Interviewer: The target is a methylated-DNA--protein-cysteine methyltransferase from Ligilactobacillus: MNSTINTQIYYSPLGKLLLASNGQSLIGCWFEDQKYYAAGLCQTQMRDQQDHVLKQAALWLDQYFAGQNPGAGFVHLDPQVTEFRRSVLTALQQVLYGKVISYQDLAAQVKTPAVSSKYARSVAGAVAHNPLSIFIPCHRVVGSDGSLTGYAGGIERKKALLKLEQRKR

The starting binder is a nanobody, numbered sequentially along its chain: QVQLQESGGGLVQAGGSLRLSCAASGSTSSFIWAGWYRQAPGKQREFVAISFGDLTIYAGSVKGRFTISRDNAKNTVYLQMNSLEPEDTAVYYCNVKWALKQYWGQGTQVTVSA

A model of the two together, with the target as the first chain:
């Protein structure tokens, strides 16, 4: 039971998403061709089976791609990452829908206010290895000049997600 | 209840063209998105093209050859496929988002002979 990972494909307007659940929390959401796809999952523990978590994640994505801002706590998230990366992803979850943050400002939220560029590479690594695309909004992290630097799912998807969040409803 | 009817598939020689249609019935509301996926034998269903608001997104393998379009008055989405190659052979599925639900067509076969 605790070692079983349920997976399901969600067909989004930006391509297929692999959703992964441990039965209690969403532990993965990856675009099929993204960098670090399904990293950290054990193939022998995976099964193609919907559960309550995956159902809620799909409903969340339905609302998101309809141009809505789904509520926090709708789906329990548990990224399977190092403690440092988890602290970065936790800070990233505070970046509001339709807003962006620079890598330096994100780093400052994770470490003391005296920090900045010294941790930027470590923060960028944490952002790039985000196992929960969209649910944890790594697409909202940009360069200090506002440039779209990179995105594990590709720059075109990053542009589309940001544009979706800027639409007036 | 929304029903999707795909049409326009068939057999074509390499270099040829086909136009797929996907007509929705059961509602007059606009799609939030509409698009196409395809599945070749023994392979997973893959993204082809999507029309999502004012955004149009294509898979890299079909950029420049395929064009997606919509006729909102007819609740119909089209896929114009030019310069077809044997690798484009697949069952093509219409995918639409209406309200808070996704819908799929039954698929239309496209076969591209060398």
């Amino acid at each position: 039971m605790n070692s079983t990972i349920n997976t399901q494909i969600y067909y989004s307007p930006l391509g297929k998403l692999l959703l992964a659940s441990n039965g209690q929390s969403l532990i993965g959401c990856w675009f099929e061709d993204q960098k670090y796809y399904a990293a950290g999952l054990c193939q022998t523990q995976m099964r193609d089976q919907q559960d309550h978590v995956l159902k809620q994640a799909a409903l969340w994505l339905d609302q998101y791609f309809a141009g809505q801002n789904p509520g926090a706590g709708f789906v329990h998230l548990d990224p399977q990452v190092t403690e440092f990366r988890r602290s970065v992803l936790t800070a990233l979850q505070q970046v509001l829908y339709g807003k962006v943050i620079s890598y330096q400002d994100l780093a400052a939220q994770v470490k003391t206010p005296a920090v900045s560029s010294k941790y930027a590479r470590s923060v960028a690594g944490a952002v790039a290895h985000n196992p929960l695309s969209i649910f944890i909004p790594c697409h909202r992290v940009v360069g200090s000049d506002g440039s779209l630097t990179g995105y594990a799912g590709g720059i075109e998807r990053k542009k589309a997600l940001l544009k979706l969040e800027q639409r007036k409803r | 209840q929304v029903q999707l009817q795909e049409s326009g598939g068939g057999l074509v020689q390499a270099g040829g063209s086909l136009r797929l249609s996907c007509a929705a019935s059961g509602s007059t509301s606009s799609f939030i998105w509409a698009g196409w996926y395809r599945q070749a034998p023994g392979k997973q269903r893959e993204f082809v093209a999507i029309s999502f608001g004012d955004l149009t997104i294509y898979a890299g393998s079909v950029k420049g050859r395929f064009t997606i379009s919509r006729d909102n008055a007819k609740n119909t989405v089209y896929l114009q496929m030019n310069s077809l190659e044997p690798e484009d052979t697949a069952v093509y599925y219409c995918n639409v988002k209406w309200a808070l639900k996704q819908y799929w067509g039954q698929g239309t076969q496209v076969t591209v002979s060398a």

Where do they meet?

Designer: At the target's strand and loop from I9 to K16, and its helices around F65 and K163. The structures and binding effects here are computed, not measured. Each step is compared with the reference, the best design so far.

Interviewer: In the model, does I32Y tighten or loosen the complex?

Designer: It loosens it. I32, in the binder's CDR1, only grazes the target's F65 and A66. The tyrosine variant has no reliable pose, so contacts cannot explain the loss.

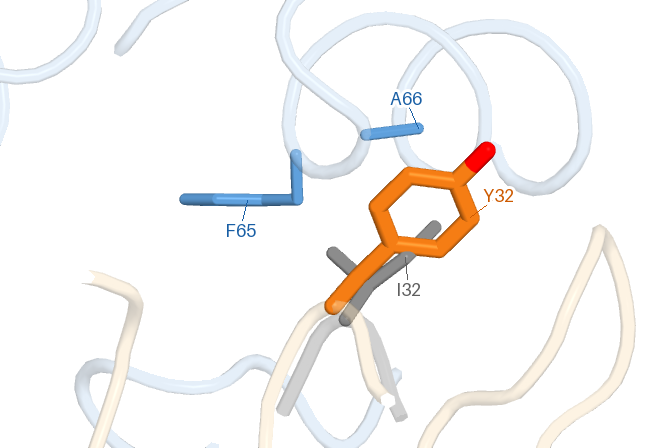
I32Y near target F65 and A66, with the old side chain gray, the new one orange and target residues blue. These views use one predicted model apiece and draw its polar contacts as dashes; some don't hold up in repeat predictions, and the text doesn't count them.

Interviewer: True or false: F52N, in CDR2, strengthens predicted binding.

Designer: False; it weakens. The phenylalanine rests against the target's P13, F65 and L164, and the variant cannot be placed with confidence. A small polar amide probably covers that greasy patch poorly.

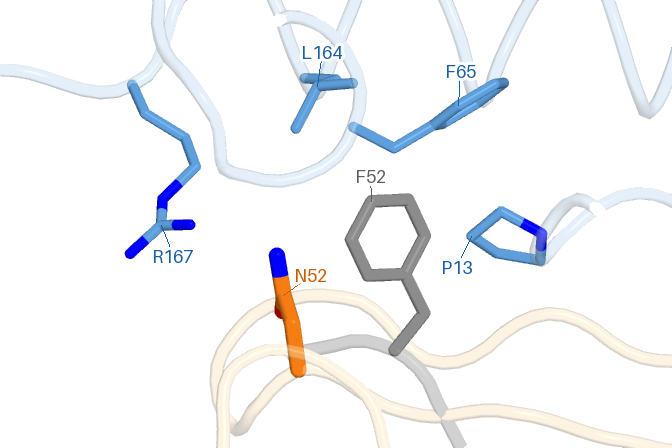
F52N with target P13, F65, L164 and R167.

Interviewer: How does N95D, in CDR3, fare in the prediction?

Designer: Worse. N95 has no lasting hold on the target, and the aspartate variant's pose is uncertain, leaving the cause open.

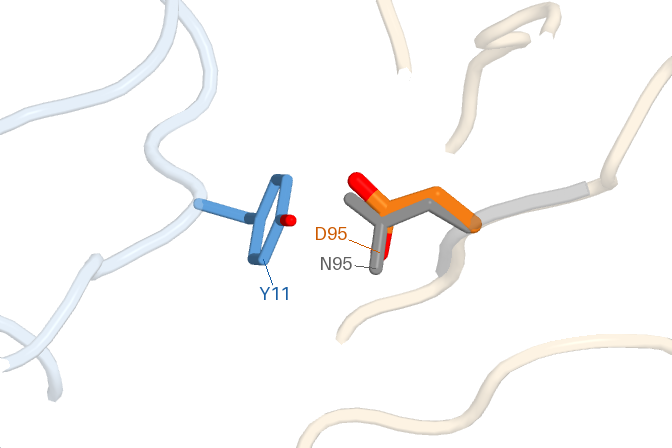
N95D with target Y11.

Interviewer: Would L55M be expected to outcompete the reference?

Designer: Yes, by a wide margin, and it becomes the reference. Both side chains at this CDR2 position lie against the target's A160 and K163. Flexible methionine may fit that helix better, though the unchanged partners don't explain so large a gain.

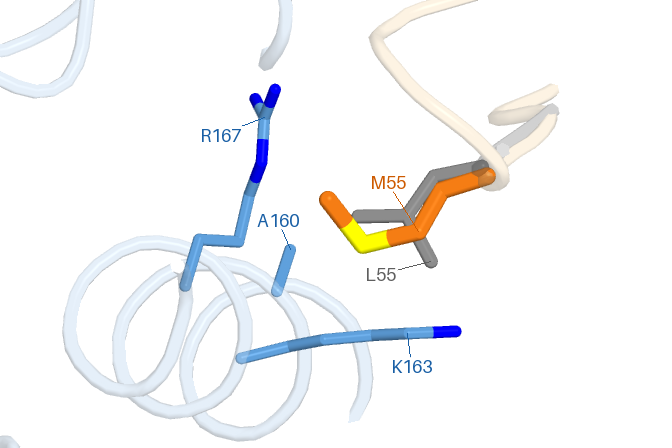
L55M with target A160, K163 and R167.

Interviewer: Does G53V/I57W/K97G tighten or loosen the modelled complex?

Designer: It loosens it. In CDR2, V53 reaches the target's L164 and R167, while W57 trades L14 for E156 and R157. In CDR3, glycine gives up K97's salt bridge to the target's D62. That may outweigh the additions, but no substitution is isolated.

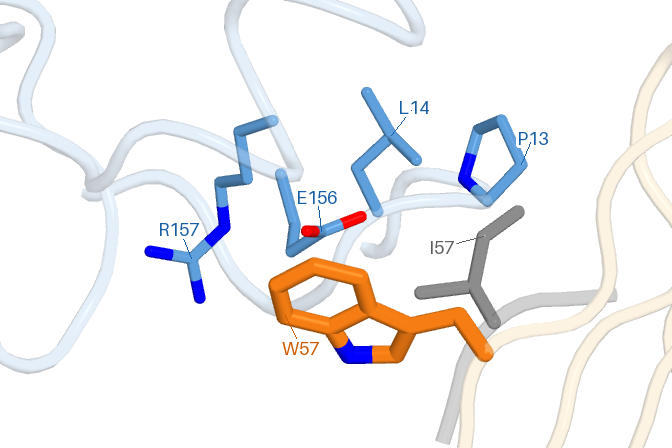
I57W with target P13, L14, E156 and R157.

Interviewer: True or false: G53I improves predicted binding.

Designer: False; it is essentially unchanged, and the reference stays. Glycine just brushes the target's R167, whereas isoleucine meets both L164 and R167. There is apparently room for bulk, but little reward.

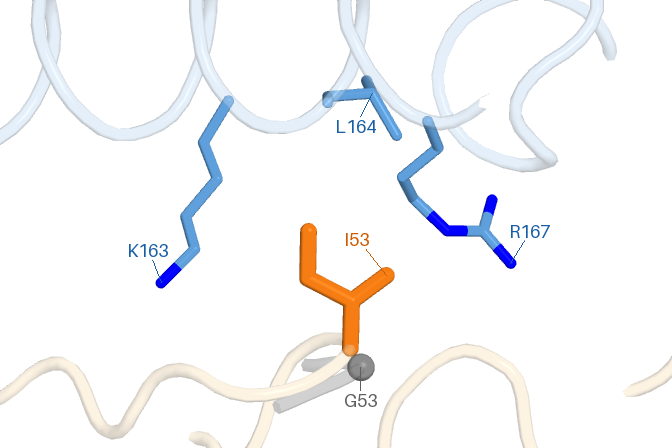
G53I with target K163, L164 and R167.

Interviewer: How does W33F/K97G/L100G compare in the model?

Designer: Far worse, with no trustworthy pose. In the reference, CDR1's W33 covers the target's S12, P13 and F65, K97 pairs with D62, and CDR3's L100 touches Q63. Shrinking all three plausibly removes too much support.

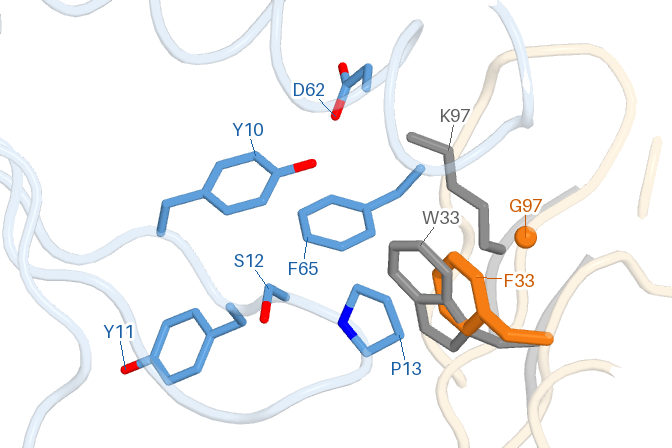
W33F/K97G with target Y10 to P13, D62 and F65.

Interviewer: Would D54V, in CDR2, be predicted to beat the reference?

Designer: No, it would lose badly. Valine cannot keep aspartate's salt bridge to the target's K163 and leans on R167 instead. The binder shifts, gaining backbone hydrogen bonds elsewhere, but its framework Y37 loses the target's Y11 and S12. The bridge may help hold this pose.

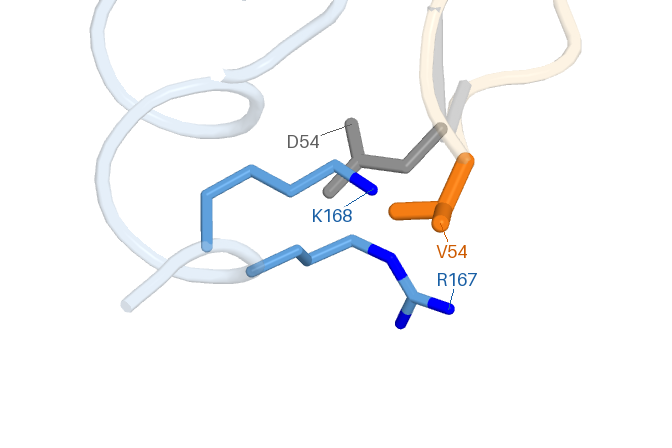
D54V, with the old binder laid onto the new pose, near target R167 and K168.

Interviewer: Does L100Y make the computed complex tighter or looser?

Designer: Looser. Leucine sits against the target's Q63, while tyrosine only skims D62. The larger ring seems to forfeit a contact without finding a good replacement.

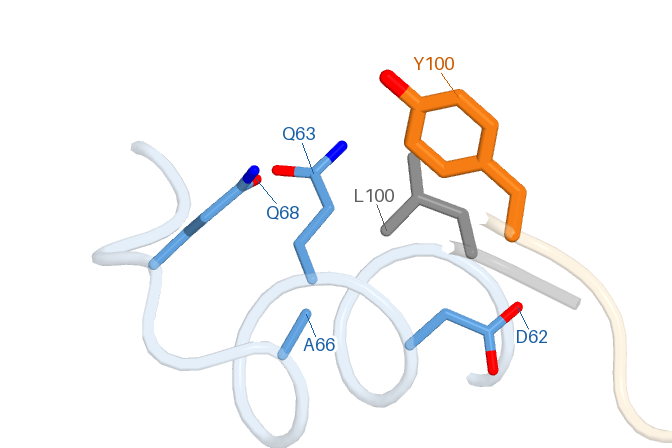
L100Y with target D62, Q63, A66 and Q68.

Interviewer: True or false: I50V, in CDR2, strengthens modelled binding.

Designer: True, and it joins the reference. Valine keeps isoleucine's contact with the target's P13. Meanwhile the binder's W33 gains a hydrogen bond to the F65 backbone, and K97 reaches A66. One less carbon may let the surfaces settle together.

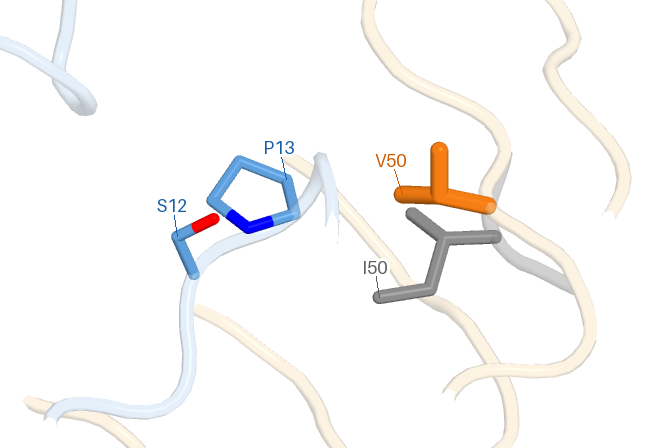
I50V with target S12 and P13.

Interviewer: How is W33Y/V50I/K97G predicted to fare?

Designer: Far worse. Positions 33 and 50 still touch the target's P13, but tyrosine lacks tryptophan's hydrogen bond to F65, and glycine abandons D62 and A66. The pose moves, and the binder's Y37 loses Y11, S12 and G15. The blame cannot be divided among the three.

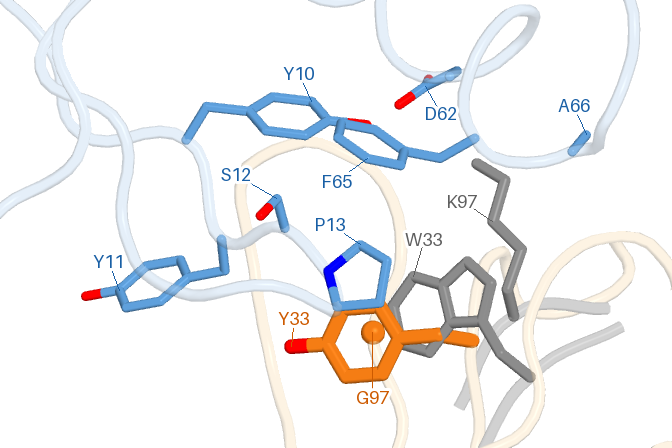
W33Y/K97G with target Y10 to P13, D62, F65 and A66.

Interviewer: Would I32Y/M55Q/K97F outcompete the reference in the model?

Designer: Yes, plausibly, and all three carry forward. Y32 leaves the target's A66 for L164 and R167. Q55 keeps K163 but drops A160. F97 exchanges the D62 salt bridge for nonpolar contact with P13 and F65. The binder's F52 vacates P13, F65 and L164, while W33 spreads onto L14, F65 and L164.

I32Y alone was unfavorable earlier, so its effect may depend on its neighbors. No single substitution earns the credit.

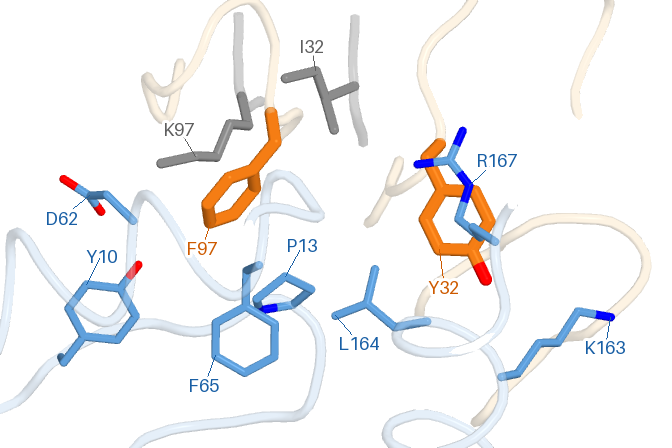
K97F/I32Y with target Y10, P13, D62, F65, K163, L164 and R167.

Interviewer: Does F97Y tighten or loosen the predicted complex?

Designer: Neither, so phenylalanine stays. The ring still covers the target's P13 and F65, and the hydroxyl adds a hydrogen bond to Y10. That bond may only repay the cost of shedding water.

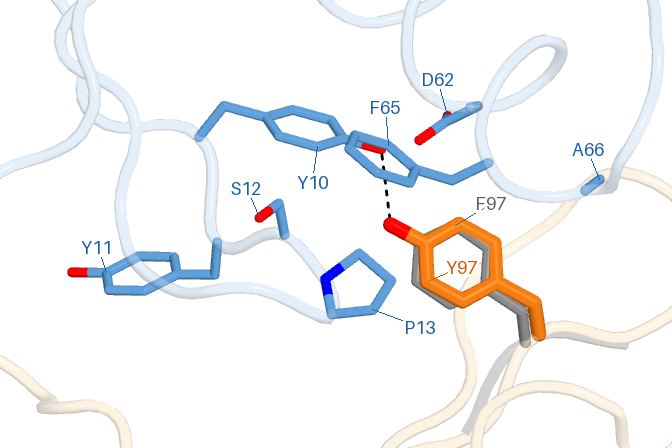
F97Y with target Y10 to P13, D62, F65 and A66.

Interviewer: True or false: F97R improves computed binding.

Designer: False; it is about the same, and the reference stands. Arginine keeps the target's P13 and F65, hydrogen bonds to Y10 and the Y11 backbone, and restores a D62 salt bridge. The binder's L100 loses Q68. Arginine's long stem apparently stands in for the ring, with no net benefit from the polar bonds.

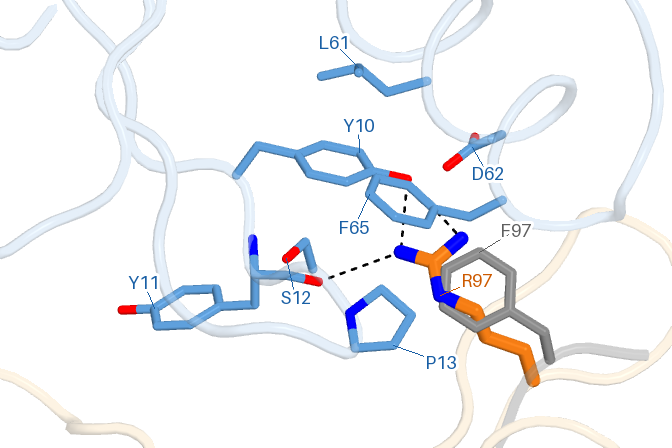
F97R with target Y10 to P13, L61, D62 and F65.

Interviewer: How does F52Y/T56L/F97G do in the model?

Designer: Worse. Y52 moves from the target's A160 and K163 to P13, F65 and L164, hydrogen bonding to the F65 backbone. G97 lets go of P13 and F65, and L56, in CDR2, loses threonine's faint touch on E156. The binder's W33 loses L14 and F65, so Y52 may be displacing it, though the effects are entangled.

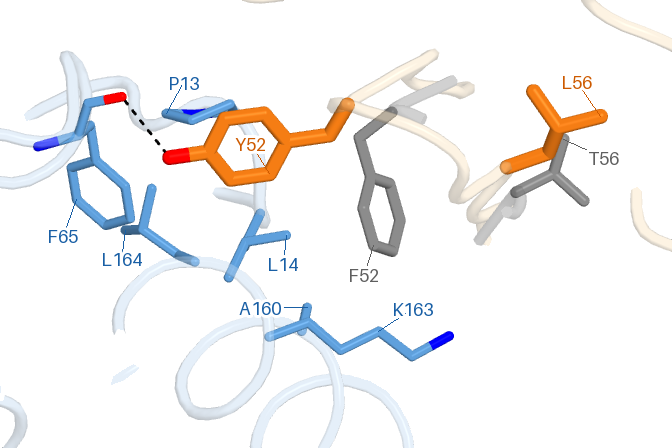
F52Y/T56L with target P13, L14, F65, A160, K163 and L164.

Interviewer: Would D54Y/T56P/F97Y be expected to outcompete the reference?

Designer: Plausibly not; they look evenly matched, so nothing carries forward. Y54 lies along the target's K163 without a salt bridge, P56 grazes E156 as threonine does, and Y97 again bonds to Y10. The binder's F52 loses K163. Given D54V, keeping contact with K163 may matter more than the charge, although the backgrounds differ.

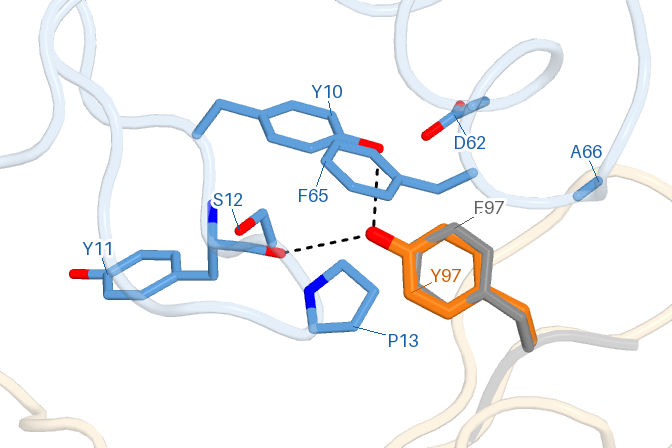
F97Y with target Y10 to P13, D62, F65 and A66.

Interviewer: Does Y32L/I57Y/F97T tighten or loosen the modelled complex?

Designer: Neither. L32 keeps the target's R167 and swaps L164 for A66. Y57 extends from E156 to L14 and R157, hydrogen bonding to the latter. T97 only brushes P13, F65 and A66, and the binder's framework K63 loses its salt bridge to E156. Gains and losses may cancel.

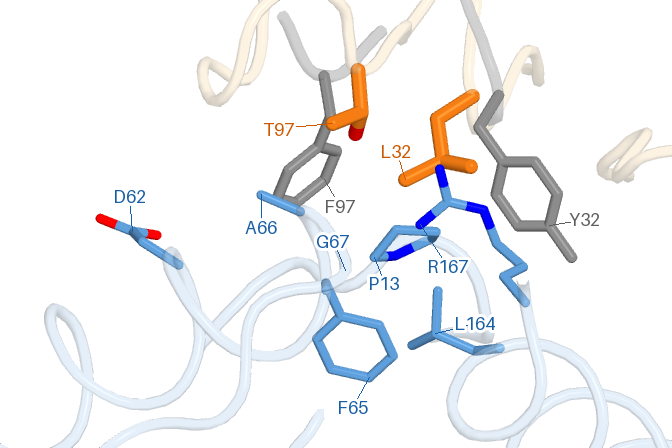
Y32L/F97T with target P13, D62, F65 to G67, L164 and R167.

Interviewer: Which design is best overall?

Designer: The one carrying I32Y/I50V/L55Q/K97F, predicted to bind far better than the start, with a confidently modelled interface: QVQLQESGGGLVQAGGSLRLSCAASGSTSSFYWAGWYRQAPGKQREFVAVSFGDQTIYAGSVKGRFTISRDNAKNTVYLQMNSLEPEDTAVYYCNVFWALKQYWGQGTQVTVSA

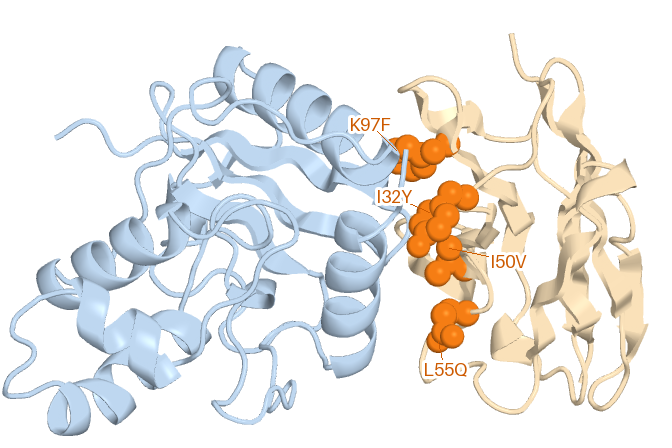
The final complex, with the target pale blue, the binder pale orange and side chains that differ from the start as orange spheres.

Interviewer: What does this target want from a binder?

Designer: The predictions favor nonpolar cover over its P13, L14, F65 and L164. That means tryptophan at binder position 33, also hydrogen bonding to the F65 backbone, a compact valine at 50, and phenylalanine, tyrosine or arginine at 97. The binder's Y37, R45, F47 and W104 hold the stretch from Y11 to K16.

Along the target's helix around K163, the models favor phenylalanine at 52 and an aspartate at 54 that pairs with the lysine, though tyrosine there is tolerated in combination. Methionine beats leucine at 55, while glutamine there and tyrosine at 32 succeed as part of a set.

They disfavor N52, V54, D95 and Y100. Every variant with glycine at 97 or a smaller ring at 33 also loses, though always alongside other substitutions. Extra bulk at 53 and extra polar bonds from 97 bring no predicted gain.